# A nanobody against the strand and helix of a HIRAN domain

An arginine on a strand of the target, a HIRAN domain-containing protein from Chromatiaceae, was the most distinctive residue of this site. It met the starting nanobody through backbone hydrogen bonding, side-chain packing and a salt bridge. All structures and binding outcomes described here were computed, and none came from an experiment.

Target sequence: MSHPQRPAASVHEPCLDEAIIGRHLVIQRSRLAGFRHHEAPALLPALRAGSHLTLTAERDNPHDDDAVAIHWQGHMLGYLPRGENLVVARLLARQRRLSARIRRLVPDAEHNQRLQIEVLMH

Starting nanobody: QVQLQESGGGLEQAGDSLRLSCAASGLINIFGITGWFRQAPGKEREFVAYISWITGRTYYTNSVKGRFTISRDNAKNTVYLQMNSLKPEDTAVYYCARTDYYTTDFSEEEVDYWGQGTQVTVSS

This is the structural model for those sequences.
């Protein structure tokens, strides 16, 4: 499939995104853990597929040394599940540039099925 | 693109063992997982087992736990399925499958690459 791929700024500035084939590498897809215990239910009407998310390693988390918190515009949505957080936590500890975005949103599903995210490496 | 080549299928007696191989070539995403599905005649294709390339974590469907072992050789880009204590119900075409990303939800919808399949037949 052919896409007009590059913003004009990317053409004039060789950067890691272009060196890594001009974008991001999807490295993981996960359901969000802890959805109902944070702000995510109230924010659901504003969330969309493609919404940018941030990843924060919580190395001081008393329940999980590998905890990775997920935020949308500064609002806490939840965590990567414990069974799925190790690789992302290690990459963040090595200061690798990662981002996340909403891949699929199913508002009427069970809480742990409402939000699928994907993690991208730059 | 990734190409998957299965080998090792064949005809076996119940109780015997067989080892399947899946060699991957092309651009390999190290975060992906590789595993096996199988399809018996007249049935839907079903998950058998997978292994994570980077972590080595494995998962098995209940009907094969304790009998099948999935493993990897990263140097050869190859995944193996050791099938012990074979039963007639293990008769199927076995497909190697791979994703370009880590997931624990290894369903047909998540698979990015399929092999062509190898026949395993187990007689009573």
């Amino acid at each position: 499939m052919s896409h007009p791929q590059r913003p004009a700024a990317s053409v004039h500035e060789p950067c890691l995104d272009e060196a890594i084939i001009g974008r991001h590498l999807v490295i993981q897809r996960s359901r969000l853990a802890g959805f109902r215990h944070h702000e995510a239910p109230a924010l659901l009407p504003a969330l969309r597929a493609g919404s940018h998310l941030t990843l924060t390693a919580e190395r001081d988390n008393p329940h999980d040394d590998d905890a990775v918190a997920i935020h949308w515009q500064g609002h806490m949505l939840g965590y990567l599940p414990r069974g799925e957080n190790l690789v992302v936590a290690r990459l963040l500890a090595r200061q690798r540039r990662l981002s996340a975005r909403i891949r699929r949103l199913v508002p009427d599903a069970e809480h742990n099925q409402r939000l699928q995210i994907e993690v991208l490496m730059h | 693109q990734v190409q998957l080549q299965e080998s090792g299928g064949g005809l076996e007696q119940a109780g015997d063992s067989l080892r399947l191989s899946c060699a991957a070539s092309g651009l390999i995403n190290i975060f992906g997982i590789t595993g096996w599905f199988r399809q018996a005649p007249g049935k839907e294709r079903e998950f058998v087992a997978y292994i994570s390339w980077i972590t080595g974590r494995t998962y098995y469907t209940n009907s094969v736990k304790g009998r099948f072992t999935i493993s990897r050789d990263n140097a050869k880009n190859t995944v193996y399925l050791q099938m012990n204590s074979l039963k007639p119900e293990d008769t199927a075409v076995y497909y190697c499958a791979r994703t370009d990303y880590y997931t624990t939800d290894f369903s047909e919808e998540e698979v990015d690459y399929w092999g062509q399949g190898t026949q395993v037949t187990v007689s009573s």

Residues are numbered sequentially along each chain, not by an antibody scheme. The arginine was target Arg29, and the binder's CDR3 loop lay along its strand, while CDR1 covered a neighbouring hydrophobic patch. Each mutant was made from the running best and compared with it.

## CDR3 beside the target loop, and the CDR1 rim

The first mutant carried Thr104Leu in CDR3, where the threonine had packed against target Glu84 and formed a hydrogen bond with it. With this swap made, the binder was predicted to bind about equally well, so it was not kept. Leucine lay against target Gly83 and Glu84 without the hydrogen bond, and binder Asp105 now sat close to Glu84. Repulsion between those acids may have offset any benefit from the added packing.

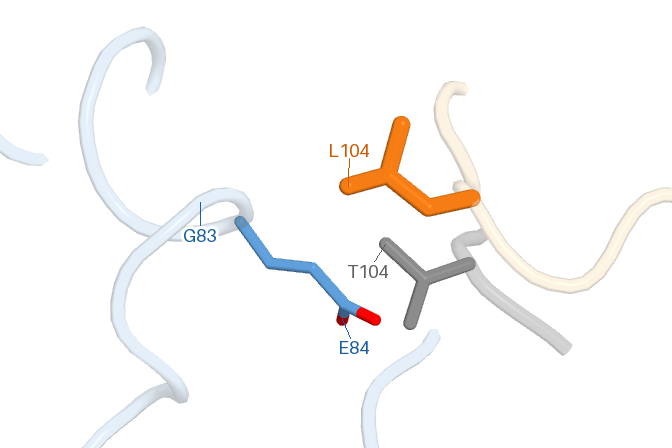
Thr104Leu with target Gly83 and Glu84, showing the old side chain in gray, the new one in orange and target residues in blue. Only one of the repeated predictions is pictured each time, with dashes for its possible hydrogen bonds; only those that persist from model to model count as bonds in the text.

Thr103Tyr changed the adjacent CDR3 threonine, which had only grazed target Arg29. Once tyrosine was in the sequence, predicted affinity was lower, and threonine stayed. The mutant could not be placed reliably on the target, so its contacts offered no explanation. One possibility is that the loop had no room for a large ring here.

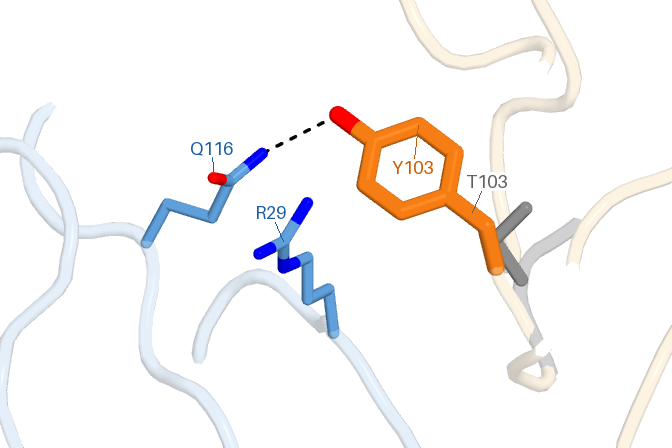
Thr103Tyr with target Arg29 and Gln116.

In CDR1, Asn29Ser shortened a side chain that had rested against target Leu25. When the binder acquired this swap, the modelled complex was more stable, and the mutant became the running best. Serine made no lasting contact with the target, and binder Phe31 lost its packing against target Leu91. The contacts therefore did not explain the gain, although a smaller residue may have suited the shape of the loop.

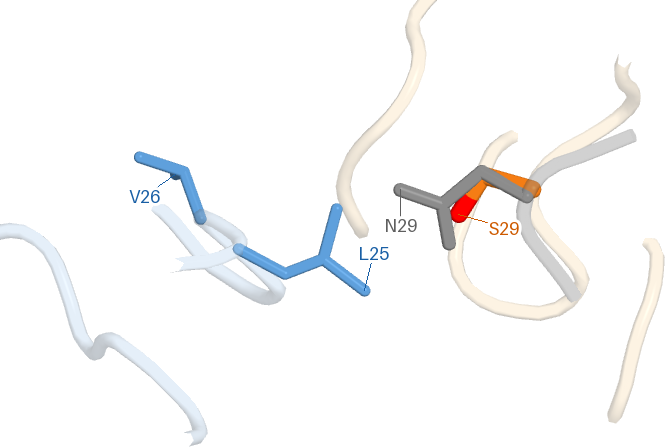
Asn29Ser with target Leu25 and Val26.

Thr104Ala removed the CDR3 hydroxyl at the position that had hydrogen-bonded to target Glu84 and packed against it. With the running best as the baseline, the swap raised predicted affinity, and it was carried forward alongside Ser29. Alanine still touched Glu84, without the hydrogen bond. Since neither alanine nor leucine did harm, that bond was probably dispensable, and a methyl group may simply have fitted more easily beside the target loop.

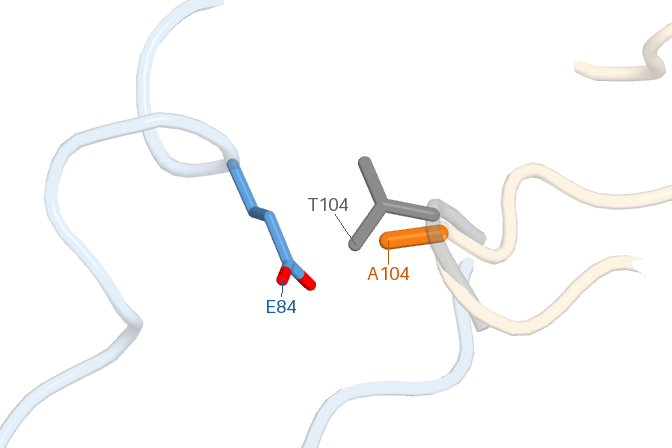
Thr104Ala with target Glu84.

## The aromatic pair on the strand, and the CDR2 contact

Tyr101Phe took the hydroxyl off a CDR3 ring that had lain across target Val26, Ile27 and Arg29, with a hydrogen bond to Arg29. The computed outcome was no real change in binding, and tyrosine was retained. Phenylalanine covered the same residues but lacked the hydrogen bond, which suggested that the ring supplied most of what this position contributed.

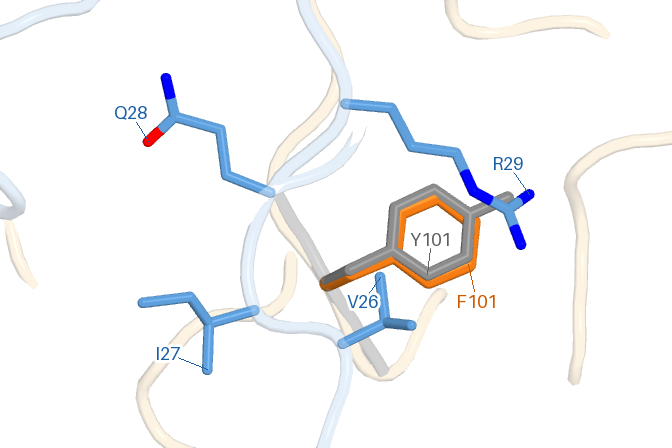
Tyr101Phe with target Val26, Ile27, Gln28 and Arg29.

Tyr102Thr replaced the next ring in CDR3. This tyrosine had paired its backbone with those of target Ile27 and Arg29 while packing against Gln28 and Glu84. With threonine there, the binder was expected to bind far worse, and the swap was dropped. The backbone pairing and the Gln28 contact survived, but the Glu84 contact did not. A short, branched side chain apparently could not span the gap from the target's strand to its loop, and backbone bonds did not make up for that.

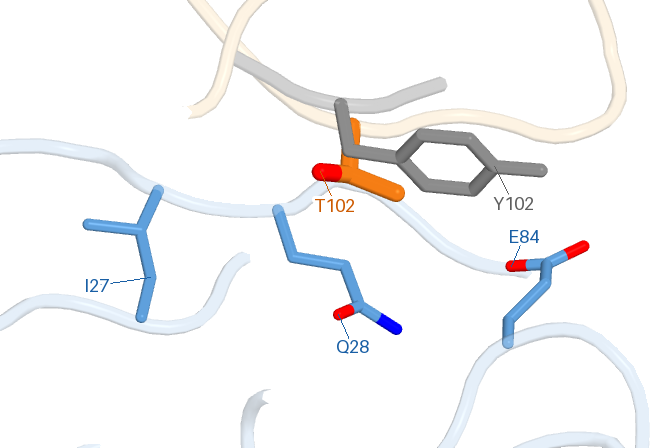
Tyr102Thr with target Ile27, Gln28 and Glu84.

Arg57Asn altered CDR2, where the arginine had donated a hydrogen bond to the backbone of target Gly83. Once asparagine was in place, predicted affinity was essentially unchanged, and the running best stood. The shorter side chain had no persistent partner on the target. The original bond may have been worth little, as is common when a flexible side chain competes with water for a carbonyl.

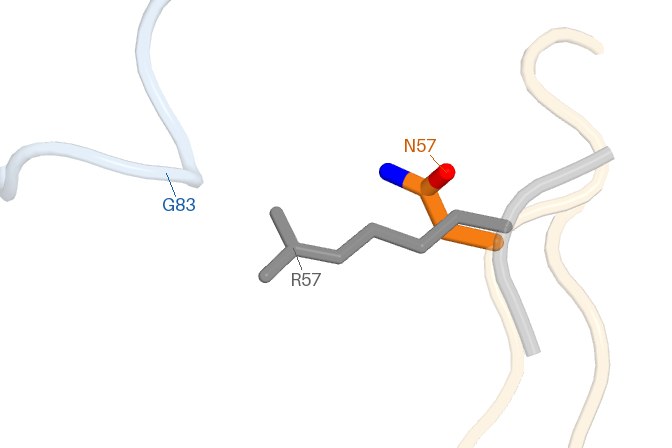
Arg57Asn with target Gly83.

Arg57Leu put a nonpolar side chain in place of the same arginine that had reached target Gly83. With leucine in the binder, the modelled complex was about as stable as before, so arginine again remained. Leucine also failed to settle against the target. Charged, neutral polar and hydrophobic residues had now fared alike, implying that this position carried little of the interface.

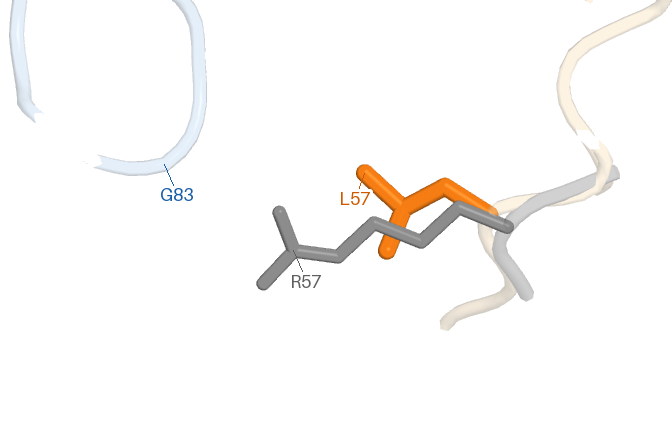
Arg57Leu with target Gly83.

Tyr101Trp enlarged the CDR3 ring that had covered target Val26, Ile27 and Arg29 and hydrogen-bonded to the arginine. Relative to the running best, it lowered predicted affinity and was set aside. Tryptophan touched the same residues without the hydrogen bond. Phenylalanine had lost that bond at no evident cost, so the bulk or shape of the indole was the likelier problem.

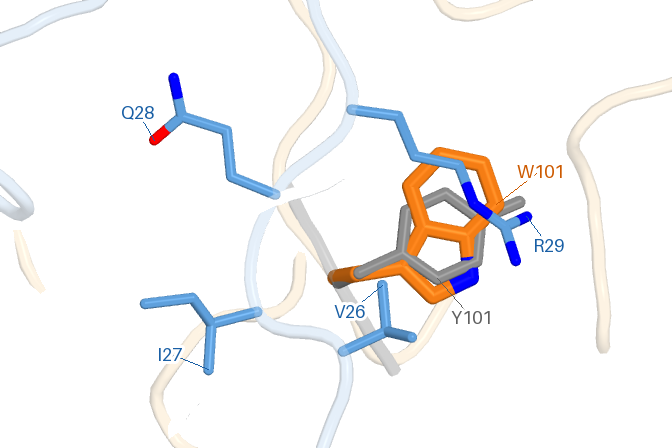
Tyr101Trp with target Val26, Ile27, Gln28 and Arg29.

Tyr102Phe removed only the hydroxyl from the binder residue that had packed against target Gln28 and Glu84 and paired with the strand. The predicted outcome was a gain in binding, and Phe102 joined Ser29 and Ala104 in the running best. Phenylalanine kept both the packing and the backbone bonds to target Ile27 and Arg29, so no new contact accounted for the gain. Taken with the threonine result, this suggested that the ring was needed, whereas the hydroxyl may have paid a price for leaving water without finding a partner.

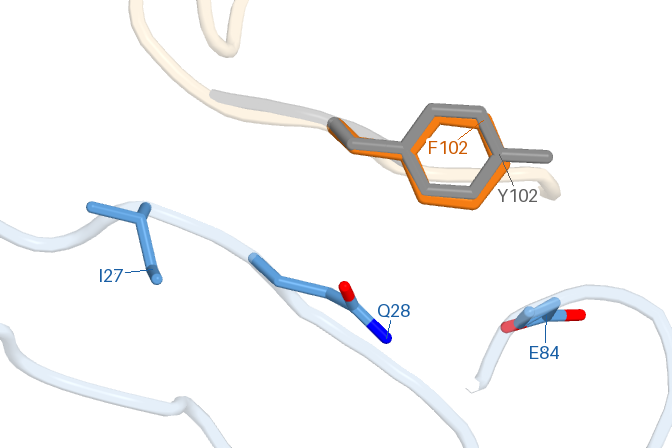
Tyr102Phe with target Ile27, Gln28 and Glu84.

Tyr101Phe was then made again, this time next to binder Phe102. The tyrosine had still been resting on target Val26, Ile27 and Arg29, with its hydrogen bond to Arg29. With the swap made, the binder was predicted to bind about as well, and Tyr101 stayed. As before, the packing persisted and the hydrogen bond disappeared, so the hydroxyl seemed optional with either neighbour.

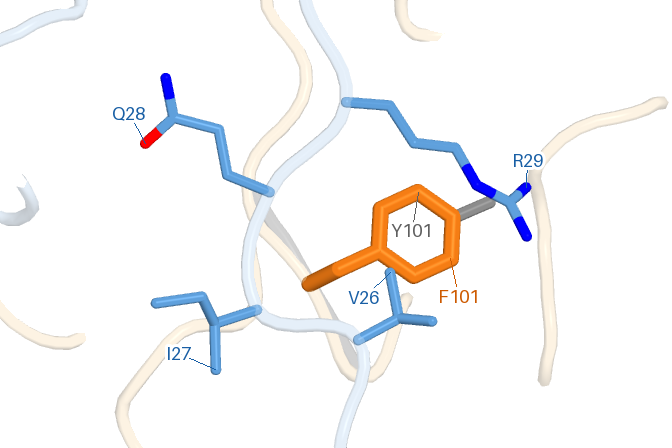
Tyr101Phe with target residues Val26 through Arg29.

## CDR1 and the flanking positions of CDR3

Leu27Ile moved the branch point of a CDR1 side chain that had made no consistent contact with the target. Once isoleucine was in the sequence, computed affinity was about the same, and the swap was not adopted. Isoleucine did not engage the target either, so the change in shape probably had nothing to act on.

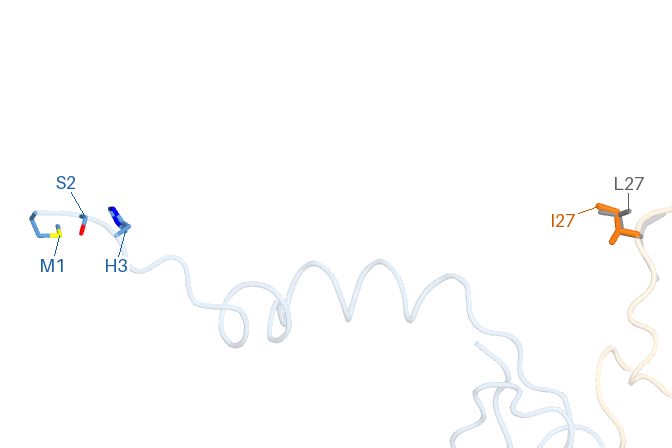
Leu27Ile with target Met1, Ser2 and His3.

Glu109Pro replaced a CDR3 glutamate that had likewise lacked a regular partner on the target. When the binder acquired proline, the complex was predicted to be as stable as before, and glutamate was kept. Proline formed no lasting contact. Removing a charge and restricting the backbone can both matter in a loop, but this position appeared to tolerate the combination without benefiting from it.

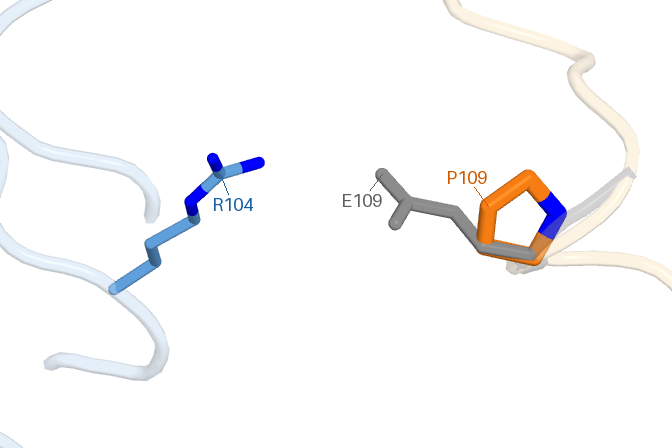
Glu109Pro with target Arg104.

Ser29Asp introduced a negative charge in CDR1, where the serine had held no stable contact with the target. Against the running best, the swap lowered predicted affinity, and serine remained. Aspartate just brushed target Leu25, and a carboxylate would be poorly solvated beside such a hydrophobic residue. The similarly sized asparagine had also done worse than serine, so size may have mattered as well as charge.

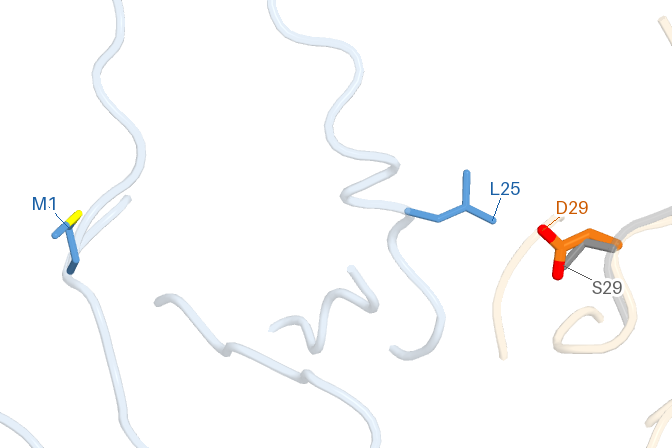
Ser29Asp with target Met1 and Leu25.

Thr103Asp placed an acid at the CDR3 position that had lightly touched target Arg29. The outcome was a large predicted loss of binding, and the swap was rejected. No trustworthy bound arrangement emerged, leaving the cause uncertain, but a nearby arginine was evidently not enough to make an acid welcome. Because tyrosine had also been unfavorable, the small, beta-branched threonine may have helped to shape the loop next to the paired backbone.

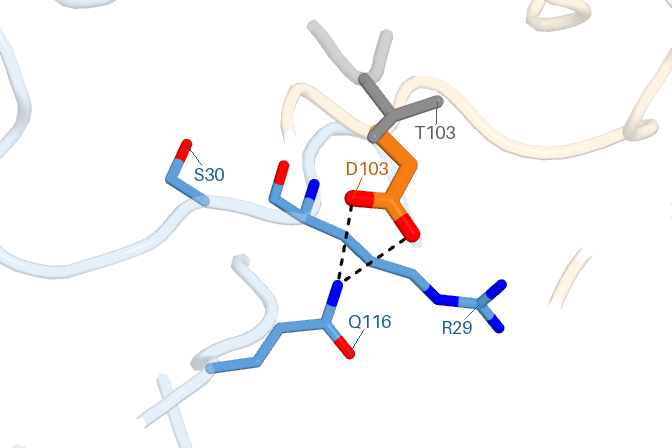
Thr103Asp with target Arg29, Ser30 and Gln116.

Leu27Thr put a smaller, polar residue in place of the CDR1 leucine, which had no firm contact with the target. With threonine there, the binder was expected to bind about equally well, and the running best was unchanged. Threonine found no steady partner either. Together with the isoleucine mutant, this suggested that the position was fairly indifferent to shape and polarity.

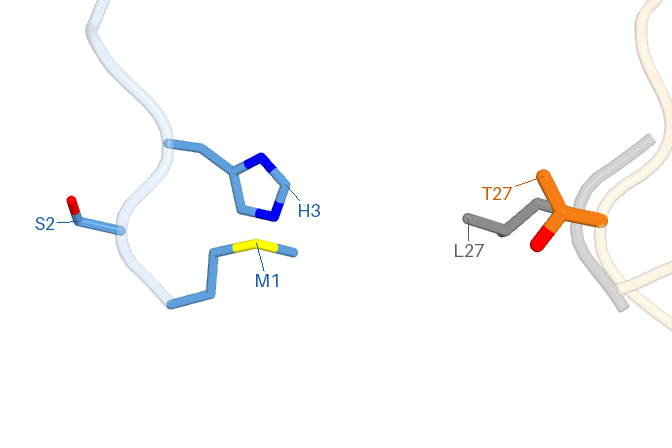
Leu27Thr with target Met1, Ser2 and His3.

Phe31Leu replaced the CDR1 ring that had nestled among target Leu25, Ile27 and Met121 on the strands and Val87 and Leu91 on the helix, the Leu91 contact having returned by this stage. Once leucine was in the sequence, predicted affinity was far lower, and phenylalanine stayed. Leucine reached only target Ile27. Hydrophobic character alone was apparently insufficient, and the patch seemed to need the length and broad face of the ring.

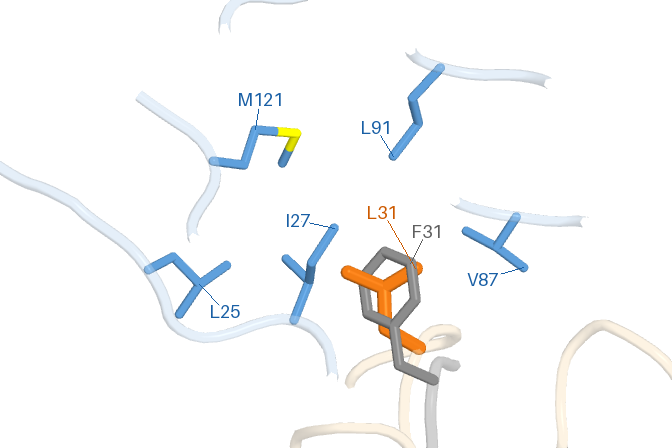
Phe31Leu with target Leu25, Ile27, Val87, Leu91 and Met121.

## The whole interface

The best design overall was Asn29Ser+Tyr102Phe+Thr104Ala. It was predicted to bind far better than the starting nanobody, and its interface was modelled with confidence.

Final nanobody: QVQLQESGGGLEQAGDSLRLSCAASGLISIFGITGWFRQAPGKEREFVAYISWITGRTYYTNSVKGRFTISRDNAKNTVYLQMNSLKPEDTAVYYCARTDYFTADFSEEEVDYWGQGTQVTVSS

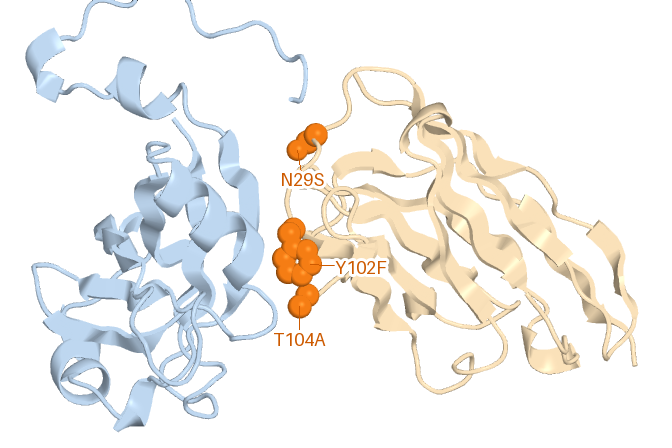
The whole final complex, with the target in pale blue, the binder in pale orange and the side chains of Asn29Ser+Tyr102Phe+Thr104Ala as orange spheres.

In the final model, binder Asp105 formed a salt bridge with target Arg31, and binder Glu110 bridged to target Arg29 and Arg103. Neither acid was swapped, so their contributions remained untested. Binder Arg57 still reached target Gly83, although the swaps tried there, like those at binder positions 27 and 109, made little predicted difference.

The predictions favored an interface carried by aromatic side chains and backbone pairing. On the binder, that meant phenylalanine at 31 to fill the hydrophobic patch, tyrosine or phenylalanine at 101 to lie over the strand, and phenylalanine at 102 to pair with that strand while reaching target Glu84. Around those rings they favored small residues, namely serine at 29, threonine at 103 and alanine at 104. They disfavored trading the rings at binder positions 31 and 102 for smaller side chains, enlarging 101 to tryptophan, placing asparagine or aspartate at 29, and putting tyrosine or especially aspartate at 103.